Researcher: The target is a predicted bacterial lactoylglutathione lyase.

Target sequence: MTITLNHTIVPARDKRAAAQFFARIFGLNADPKDGHFAPVRINDTLTLLFDDDEAFESHHYAFHVSDAEFDAIFGRIREANLAYGSAPWSLDDGKLNDWNGGRGVYFRDPDGHVLELMTVPQ

Starting minibinder: RISIPEAARMIEEEGSDETSPPNPQAALLMFAFARALRRGDKRAARRSIRAMRKNGMGKKELRDALRQYRRRYVDQ

A model of the two together, with the target as the first chain:
Amino acid sequence: MTITLNHTIVPARDKRAAAQFFARIFGLNADPKDGHFAPVRINDTLTLLFDDDEAFESHHYAFHVSDAEFDAIFGRIREANLAYGSAPWSLDDGKLNDWNGGRGVYFRDPDGHVLELMTVPQ
Amino acid sequence: RISIPEAARMIEEEGSDETSPPNPQAALLMFAFARALRRGDKRAARRSIRAMRKNGMGKKELRDALRQYRRRYVDQ
Repeated sequence: MTITLNHTIVPARDKRAAAQFFARIFGLNADPKDGHFAPVRINDTLTLLFDDDEAFESHHYAFHVSDAEFDAIFGRIREANLAYGSAPWSLDDGKLNDWNGGRGVYFRDPDGHVLELMTVPQ
Repeated sequence: RISIPEAARMIEEEGSDETSPPNPQAALLMFAFARALRRGDKRAARRSIRAMRKNGMGKKELRDALRQYRRRYVDQ
């Protein structure tokens, strides 16, 4: 199977701030180069392209990560004192879930998009 | 848009006081529910409530979901 999602546009009220937040929490780099989009390269095959928008629905992005990546990213969530939770209806309960026998967590970005990390994919 | 009071009535009508642990499918269905509320789609909203119930969400969890929707789309 060779089909991969190469990029997607993420709406934001301030694309540079949104990209910087994402890069900081995930341990990635926000490209400082001037351009229309504020990109964050997720891996060899996927880039998020943050773009300014006046009104948009909350998006949901779920990331399968290794145990080591989970520890590092979750550590940064806690260091940043972000609210987090075990489910999208409990975004601030301060708990992880154990769905599929792994670890999972939900939190929001500054634009209200709901981000999710999981160690065992669905 | 479906109003908060109307959405609350739908939850009371379609929801259950019985619970089991909600599963990952319930989490995905919450996003569908929020979209139906924002778009005023009453049939989709009721379908989403029933589906979330089948996936372990009781009325308490459904009210929590409505509270998160309100905080994002109404109280802002």

Modeller: All structures and binding outcomes here are computed predictions, not measurements.

Researcher: Tell me what Q68S in the binder does to affinity.

Modeller: It lowers predicted affinity. Q68, on helix 4, rests against the target's W89, and with serine the complex has no reliable pose. The shorter side chain may give that tryptophan less support.

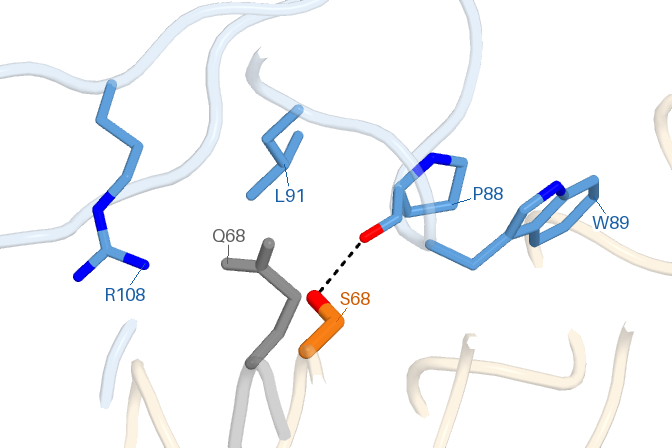
Q68S, with the old side chain in gray, the new in orange, and target residues P88, W89, L91 and R108 in blue. Here and below, any dashes link polar atoms that lie close in one sampled model; the text goes by what most predictions agree on, which may be fewer bonds.

Researcher: Is the N23V, F31H, R71F variant an improvement or a regression over the start?

Modeller: A predicted regression. Loop residue N23 has no stable partner, but F31 on helix 2 lies against target residues H60, P88 and V114, and R71 on helix 4 pairs with the target's D92. The variant's placement is uncertain, and no single change can be blamed.

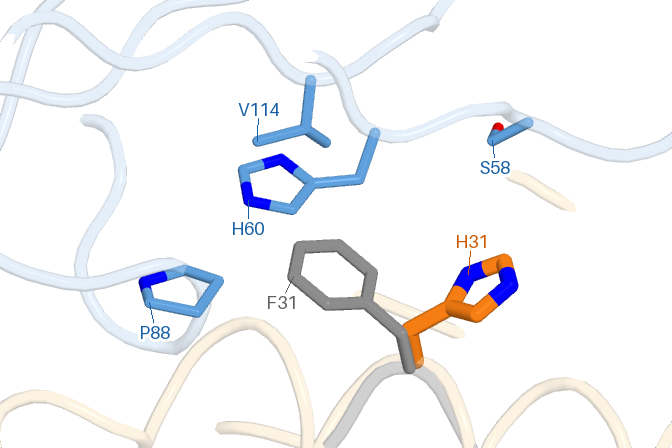
F31H laid onto the earlier pose, with target residues S58, H60, P88 and V114.

Researcher: Do R38E, Y73H and V74L together make it bind better?

Modeller: No, it is predicted to bind worse, with no dependable pose. R38 on helix 2 forms a salt bridge with the target's E57, which glutamate might repel. But the variant also replaces helix 4's Y73, which contacts target residues E57 and S58, and V74, which has no lasting contact.

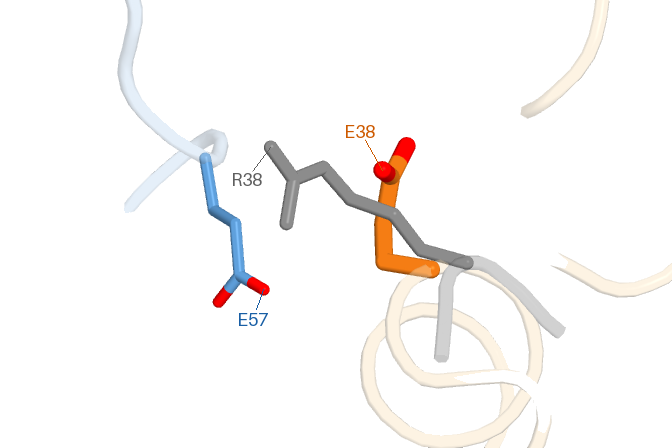
R38E beside the target's E57.

Researcher: What do N23M, A27M and M30V do to affinity?

Modeller: They lower it in the prediction. On helix 2, A27 and M30 sit against the target's P88 and W89, and A27 also meets its W99. A larger residue 27 might crowd that patch, but the new pose is too uncertain to tell.

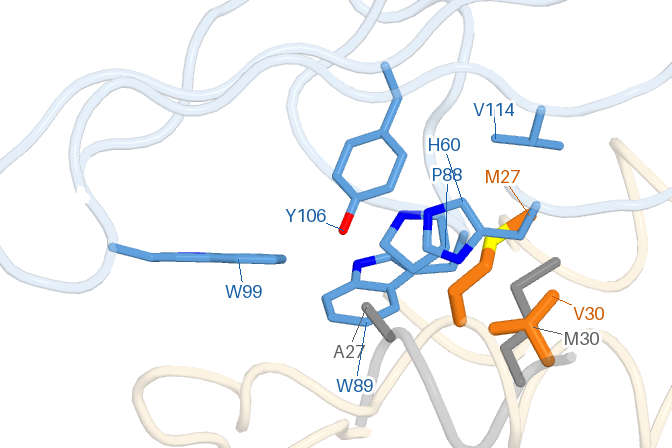
A27M and M30V with target residues including P88, W89 and W99.

Researcher: Is E61Q an improvement or a regression?

Modeller: A computed regression. E61 on helix 4 only grazes the target's W89, yet the variant cannot be placed reliably. The contacts don't explain this.

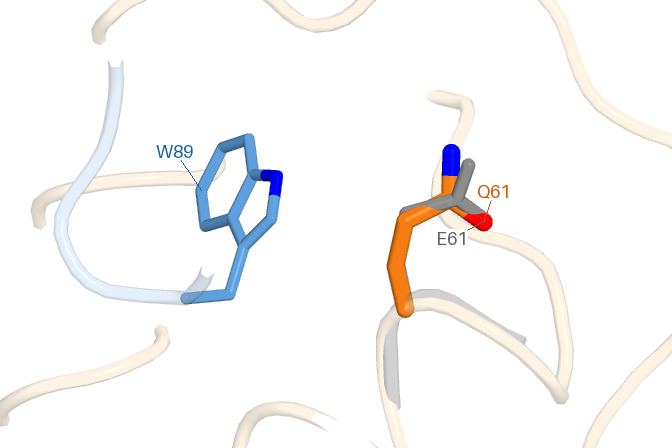
E61Q near the target's W89.

Researcher: Does combining A27Y, R35K and A65I help binding?

Modeller: No, predicted binding falls, so the start remains the incumbent. R35 on helix 2 pairs with the target's E57, and A65 on helix 4 brushes its W89. Bulk at position 27 is again a suspect, though the pose is unsettled and that change isn't isolated.

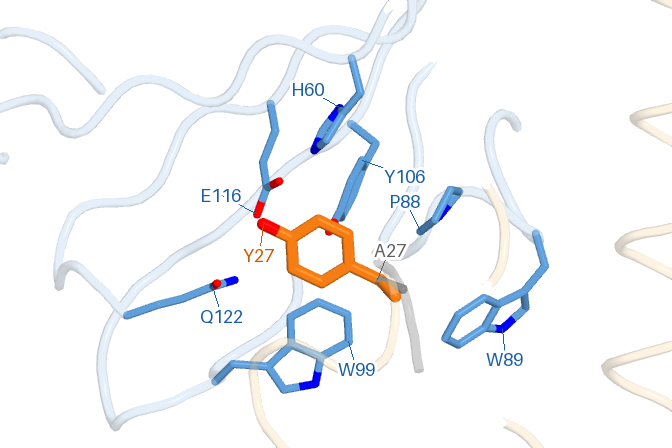
A27Y laid onto the earlier pose, with target residues including P88, W89, W99 and Y106.

Researcher: Tell me what S16T, M30F and R72M do to affinity.

Modeller: They raise predicted affinity, and all carry forward. Loop position 16 stays off the interface, while F30 keeps methionine's contacts with the target's P88 and W89. R72 on helix 4 hydrogen-bonds to the target's F56 backbone and S58, but sits near its positively charged R13. M72 instead packs against target residues L91 and R108, and the binder's Y73 loses its E57 packing and S58 hydrogen bond. Reduced repulsion or aromatic packing could be helping; the credit can't be divided.

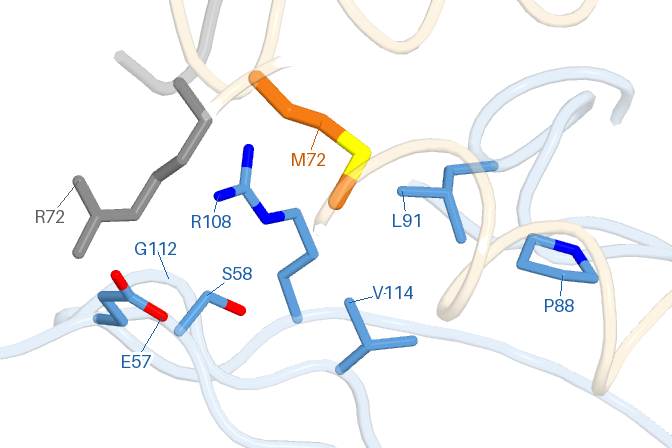
R72M with target residues including E57, S58, L91 and R108.

Researcher: Is D64Q an improvement or a regression over that incumbent?

Modeller: A predicted improvement, and it is kept. D64 on helix 4 hardly reaches the target's W89, whereas Q64 hydrogen-bonds to its S90. A longer, neutral amide seems to suit this loop.

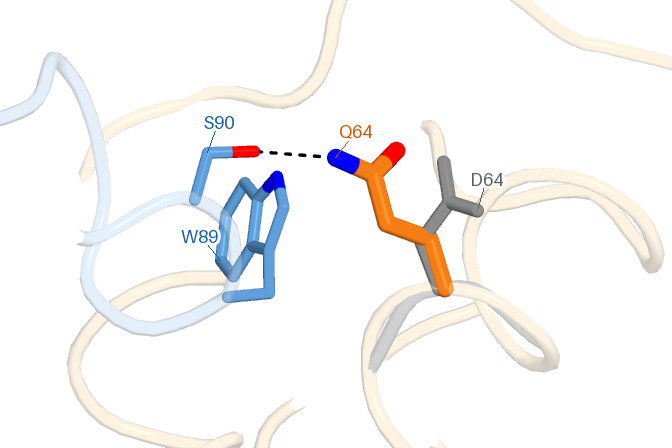
D64Q with target residues W89 and S90.

Researcher: Does T19E make it bind better?

Modeller: No, predicted binding stays about the same. Neither side chain at this loop position makes a lasting target contact. The incumbent keeps T19.

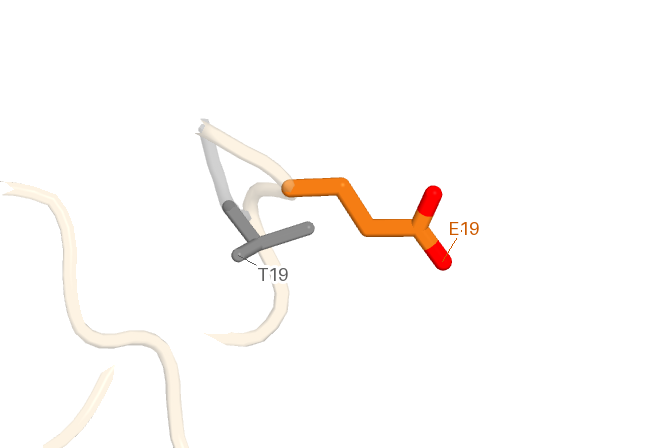
T19E, with no target residue close enough to draw.

Researcher: What does L29A do to affinity?

Modeller: It raises predicted affinity greatly, and this variant becomes the incumbent. Neither leucine nor alanine at this helix 2 position steadily touches the target, so direct contacts don't explain it. Elsewhere, the binder's P22 gains a backbone hydrogen bond to the target's W99, while its A27 loses contact with the target's W89. Perhaps the smaller residue lets the binder settle differently.

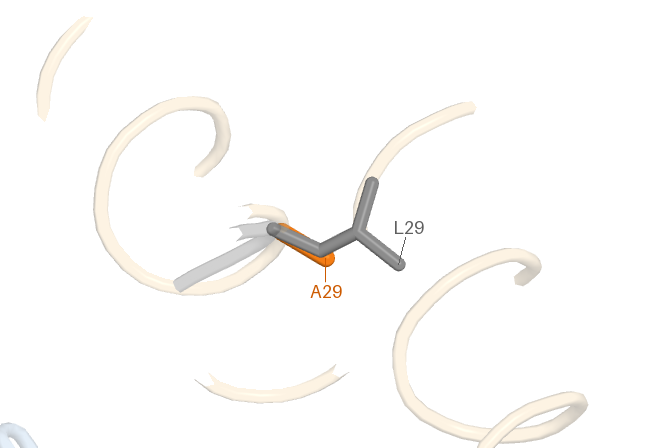
L29A, with no target residue within drawing range.

Researcher: On this incumbent, is Q68S an improvement or a regression?

Modeller: A modelled regression. Q68 now lies against the target's W89 and L91 and hydrogen-bonds to the L91 backbone. Serine keeps W89 and bonds to the target's P88 backbone, while the binder's M72 gains a backbone hydrogen bond to the target's R108. But serine loses L91, suggesting that glutamine's reach matters.

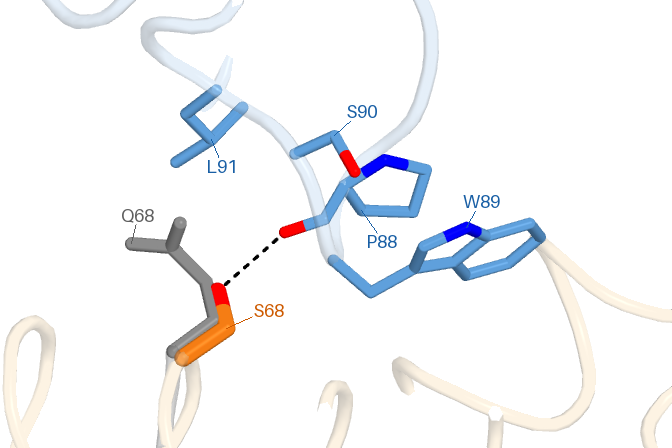
Q68S with target residues P88, W89, S90 and L91.

Researcher: Does F30Y improve binding?

Modeller: No, it is expected to bind worse. Either ring packs against the target's P88 and W89. The binder's R71 gains a salt bridge to the target's D92, and its M72 shifts from the target's L91 to V114. The added hydroxyl may disturb the fit, but the contacts give no clear cause.

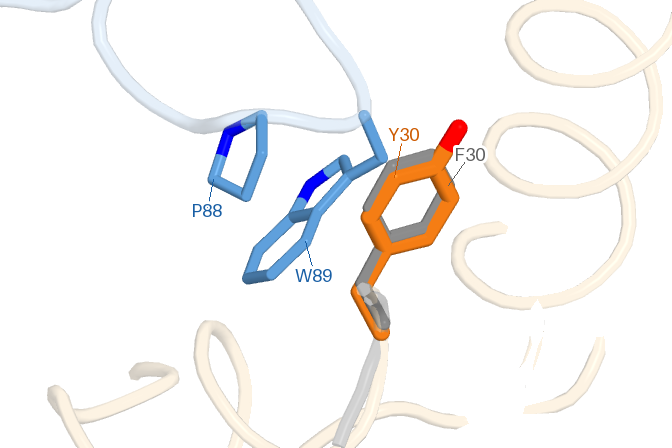
F30Y with target residues P88 and W89.

Researcher: Tell me what Q64Y does to affinity.

Modeller: It lowers computed affinity. In the incumbent, Q64 hydrogen-bonds to the target's S90 and W89 backbone; tyrosine only leans against those residues. The binder's A65 gains packing with W89, but its Q68 loses the hydrogen bond to the target's L91. Packing appears to be a poor substitute for hydrogen bonding here.

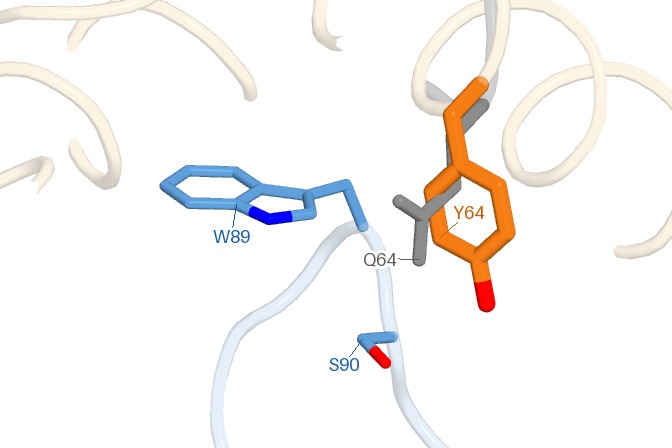
Q64Y with target residues W89 and S90.

Researcher: Is the F31L, R38G, R39K variant an improvement or a regression?

Modeller: A large predicted regression. F31 now also reaches the target's Y106, which leucine misses while keeping the other partners. G38 drops arginine's faint contact with the target's E57 and S58. Also on helix 2, R39's salt bridge to E57 becomes a glancing lysine contact. The binder's R35 picks up that bridge and its A27 regains the target's W89, apparently without compensating. Any of these changes could contribute.

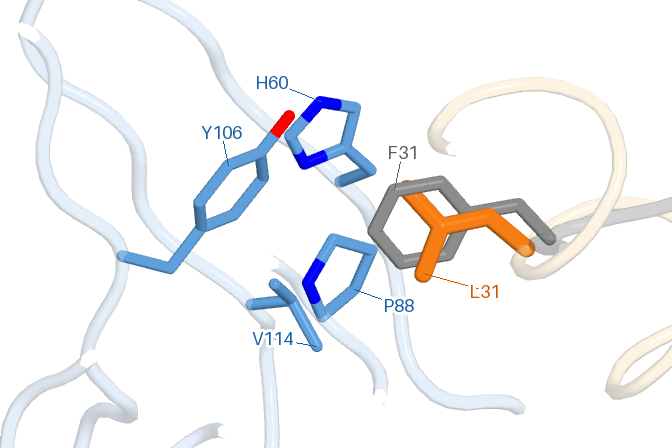
F31L with target residues H60, P88, Y106 and V114.

Researcher: Do F31Y, R38E and Q64R make it bind better?

Modeller: No, predicted binding is far worse. Y31 hydrogen-bonds to the target's H60 and Y106 but stops packing against Y106 and V114. E38 has no stable partner, and R64 trades glutamine's hydrogen bonds for packing against the target's W89 and S90. Binder residues R39 and M72 lose the target's E57 and R108, respectively, while A65 and R71 gain its W89 and D92. The causes can't be separated.

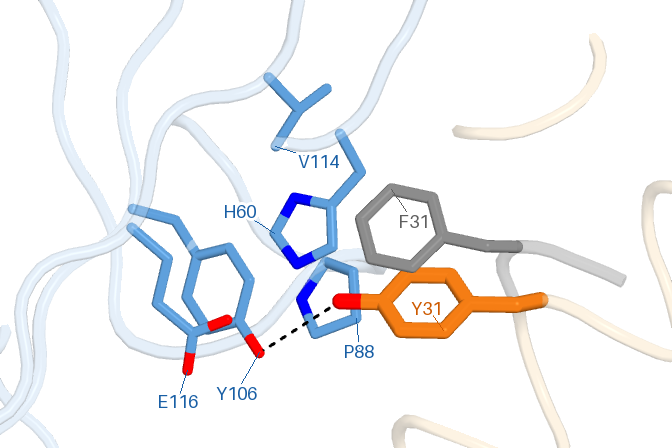
F31Y with target residues H60, P88, Y106, V114 and E116.

Researcher: What does F31T alone do to affinity?

Modeller: It sharply lowers predicted affinity. Phenylalanine spans the target's H60, P88, Y106 and V114, whereas threonine only skims H60. The binder's R39 also loses its bridge to the target's E57, though A65 gains the target's W89. A small polar side chain probably leaves this patch unfilled.

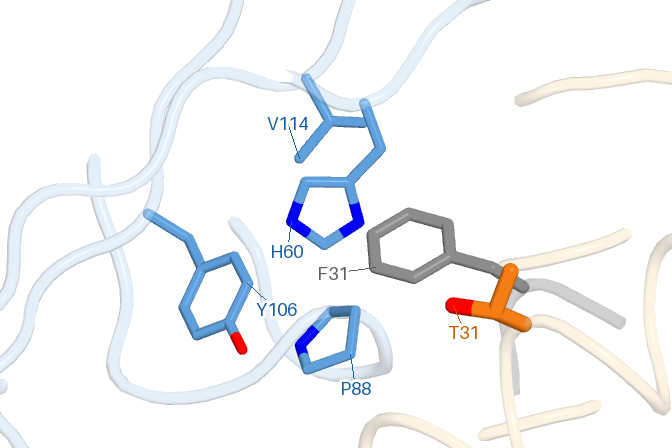
F31T with target residues H60, P88, Y106 and V114.

Researcher: Which design ranks best overall?

Modeller: The one carrying S16T, L29A, M30F, D64Q and R72M. It is predicted to bind far better than the start, with a confidently modelled interface.

Its sequence: RISIPEAARMIEEEGTDETSPPNPQAALAFFAFARALRRGDKRAARRSIRAMRKNGMGKKELRQALRQYRRMYVDQ

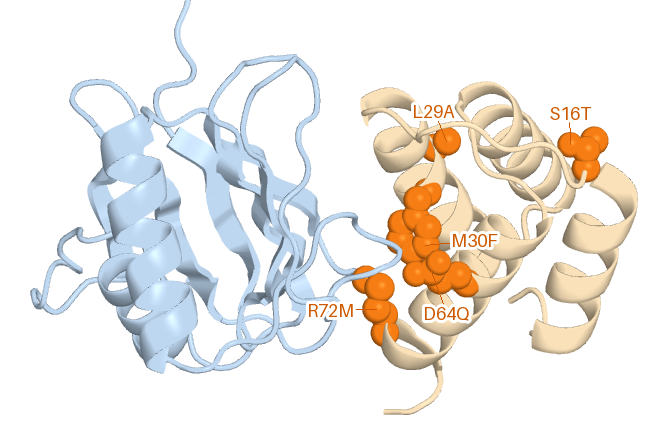
The final complex, with the target in pale blue, the binder in pale orange, and side chains that differ from the start as orange spheres.

Researcher: What does this target want from a binder?

Modeller: The predictions favor nonpolar packing around the target's P88, W89 and W99, supplied by binder residues P22, P24, A26, A27, F30 and M57. They favor phenylalanine at binder position 31, covering the target's strand residues H60, Y106 and V114, and glutamines at 64 and 68, hydrogen-bonding to its loop from W89 to L91. Alanine is strongly preferred to leucine at 29, despite making no steady contact. The best design also pairs R39 with the target's E57 and sets an uncharged M72 against its L91 and R108, though neither position is changed alone.

They disfavor threonine at 31, serine at 68, tyrosine at 30 or 64, and glutamine at 61. Bulk at 27, glutamate at 38 and the other replacements for F31 also look unfavorable, but that evidence comes only from combined changes.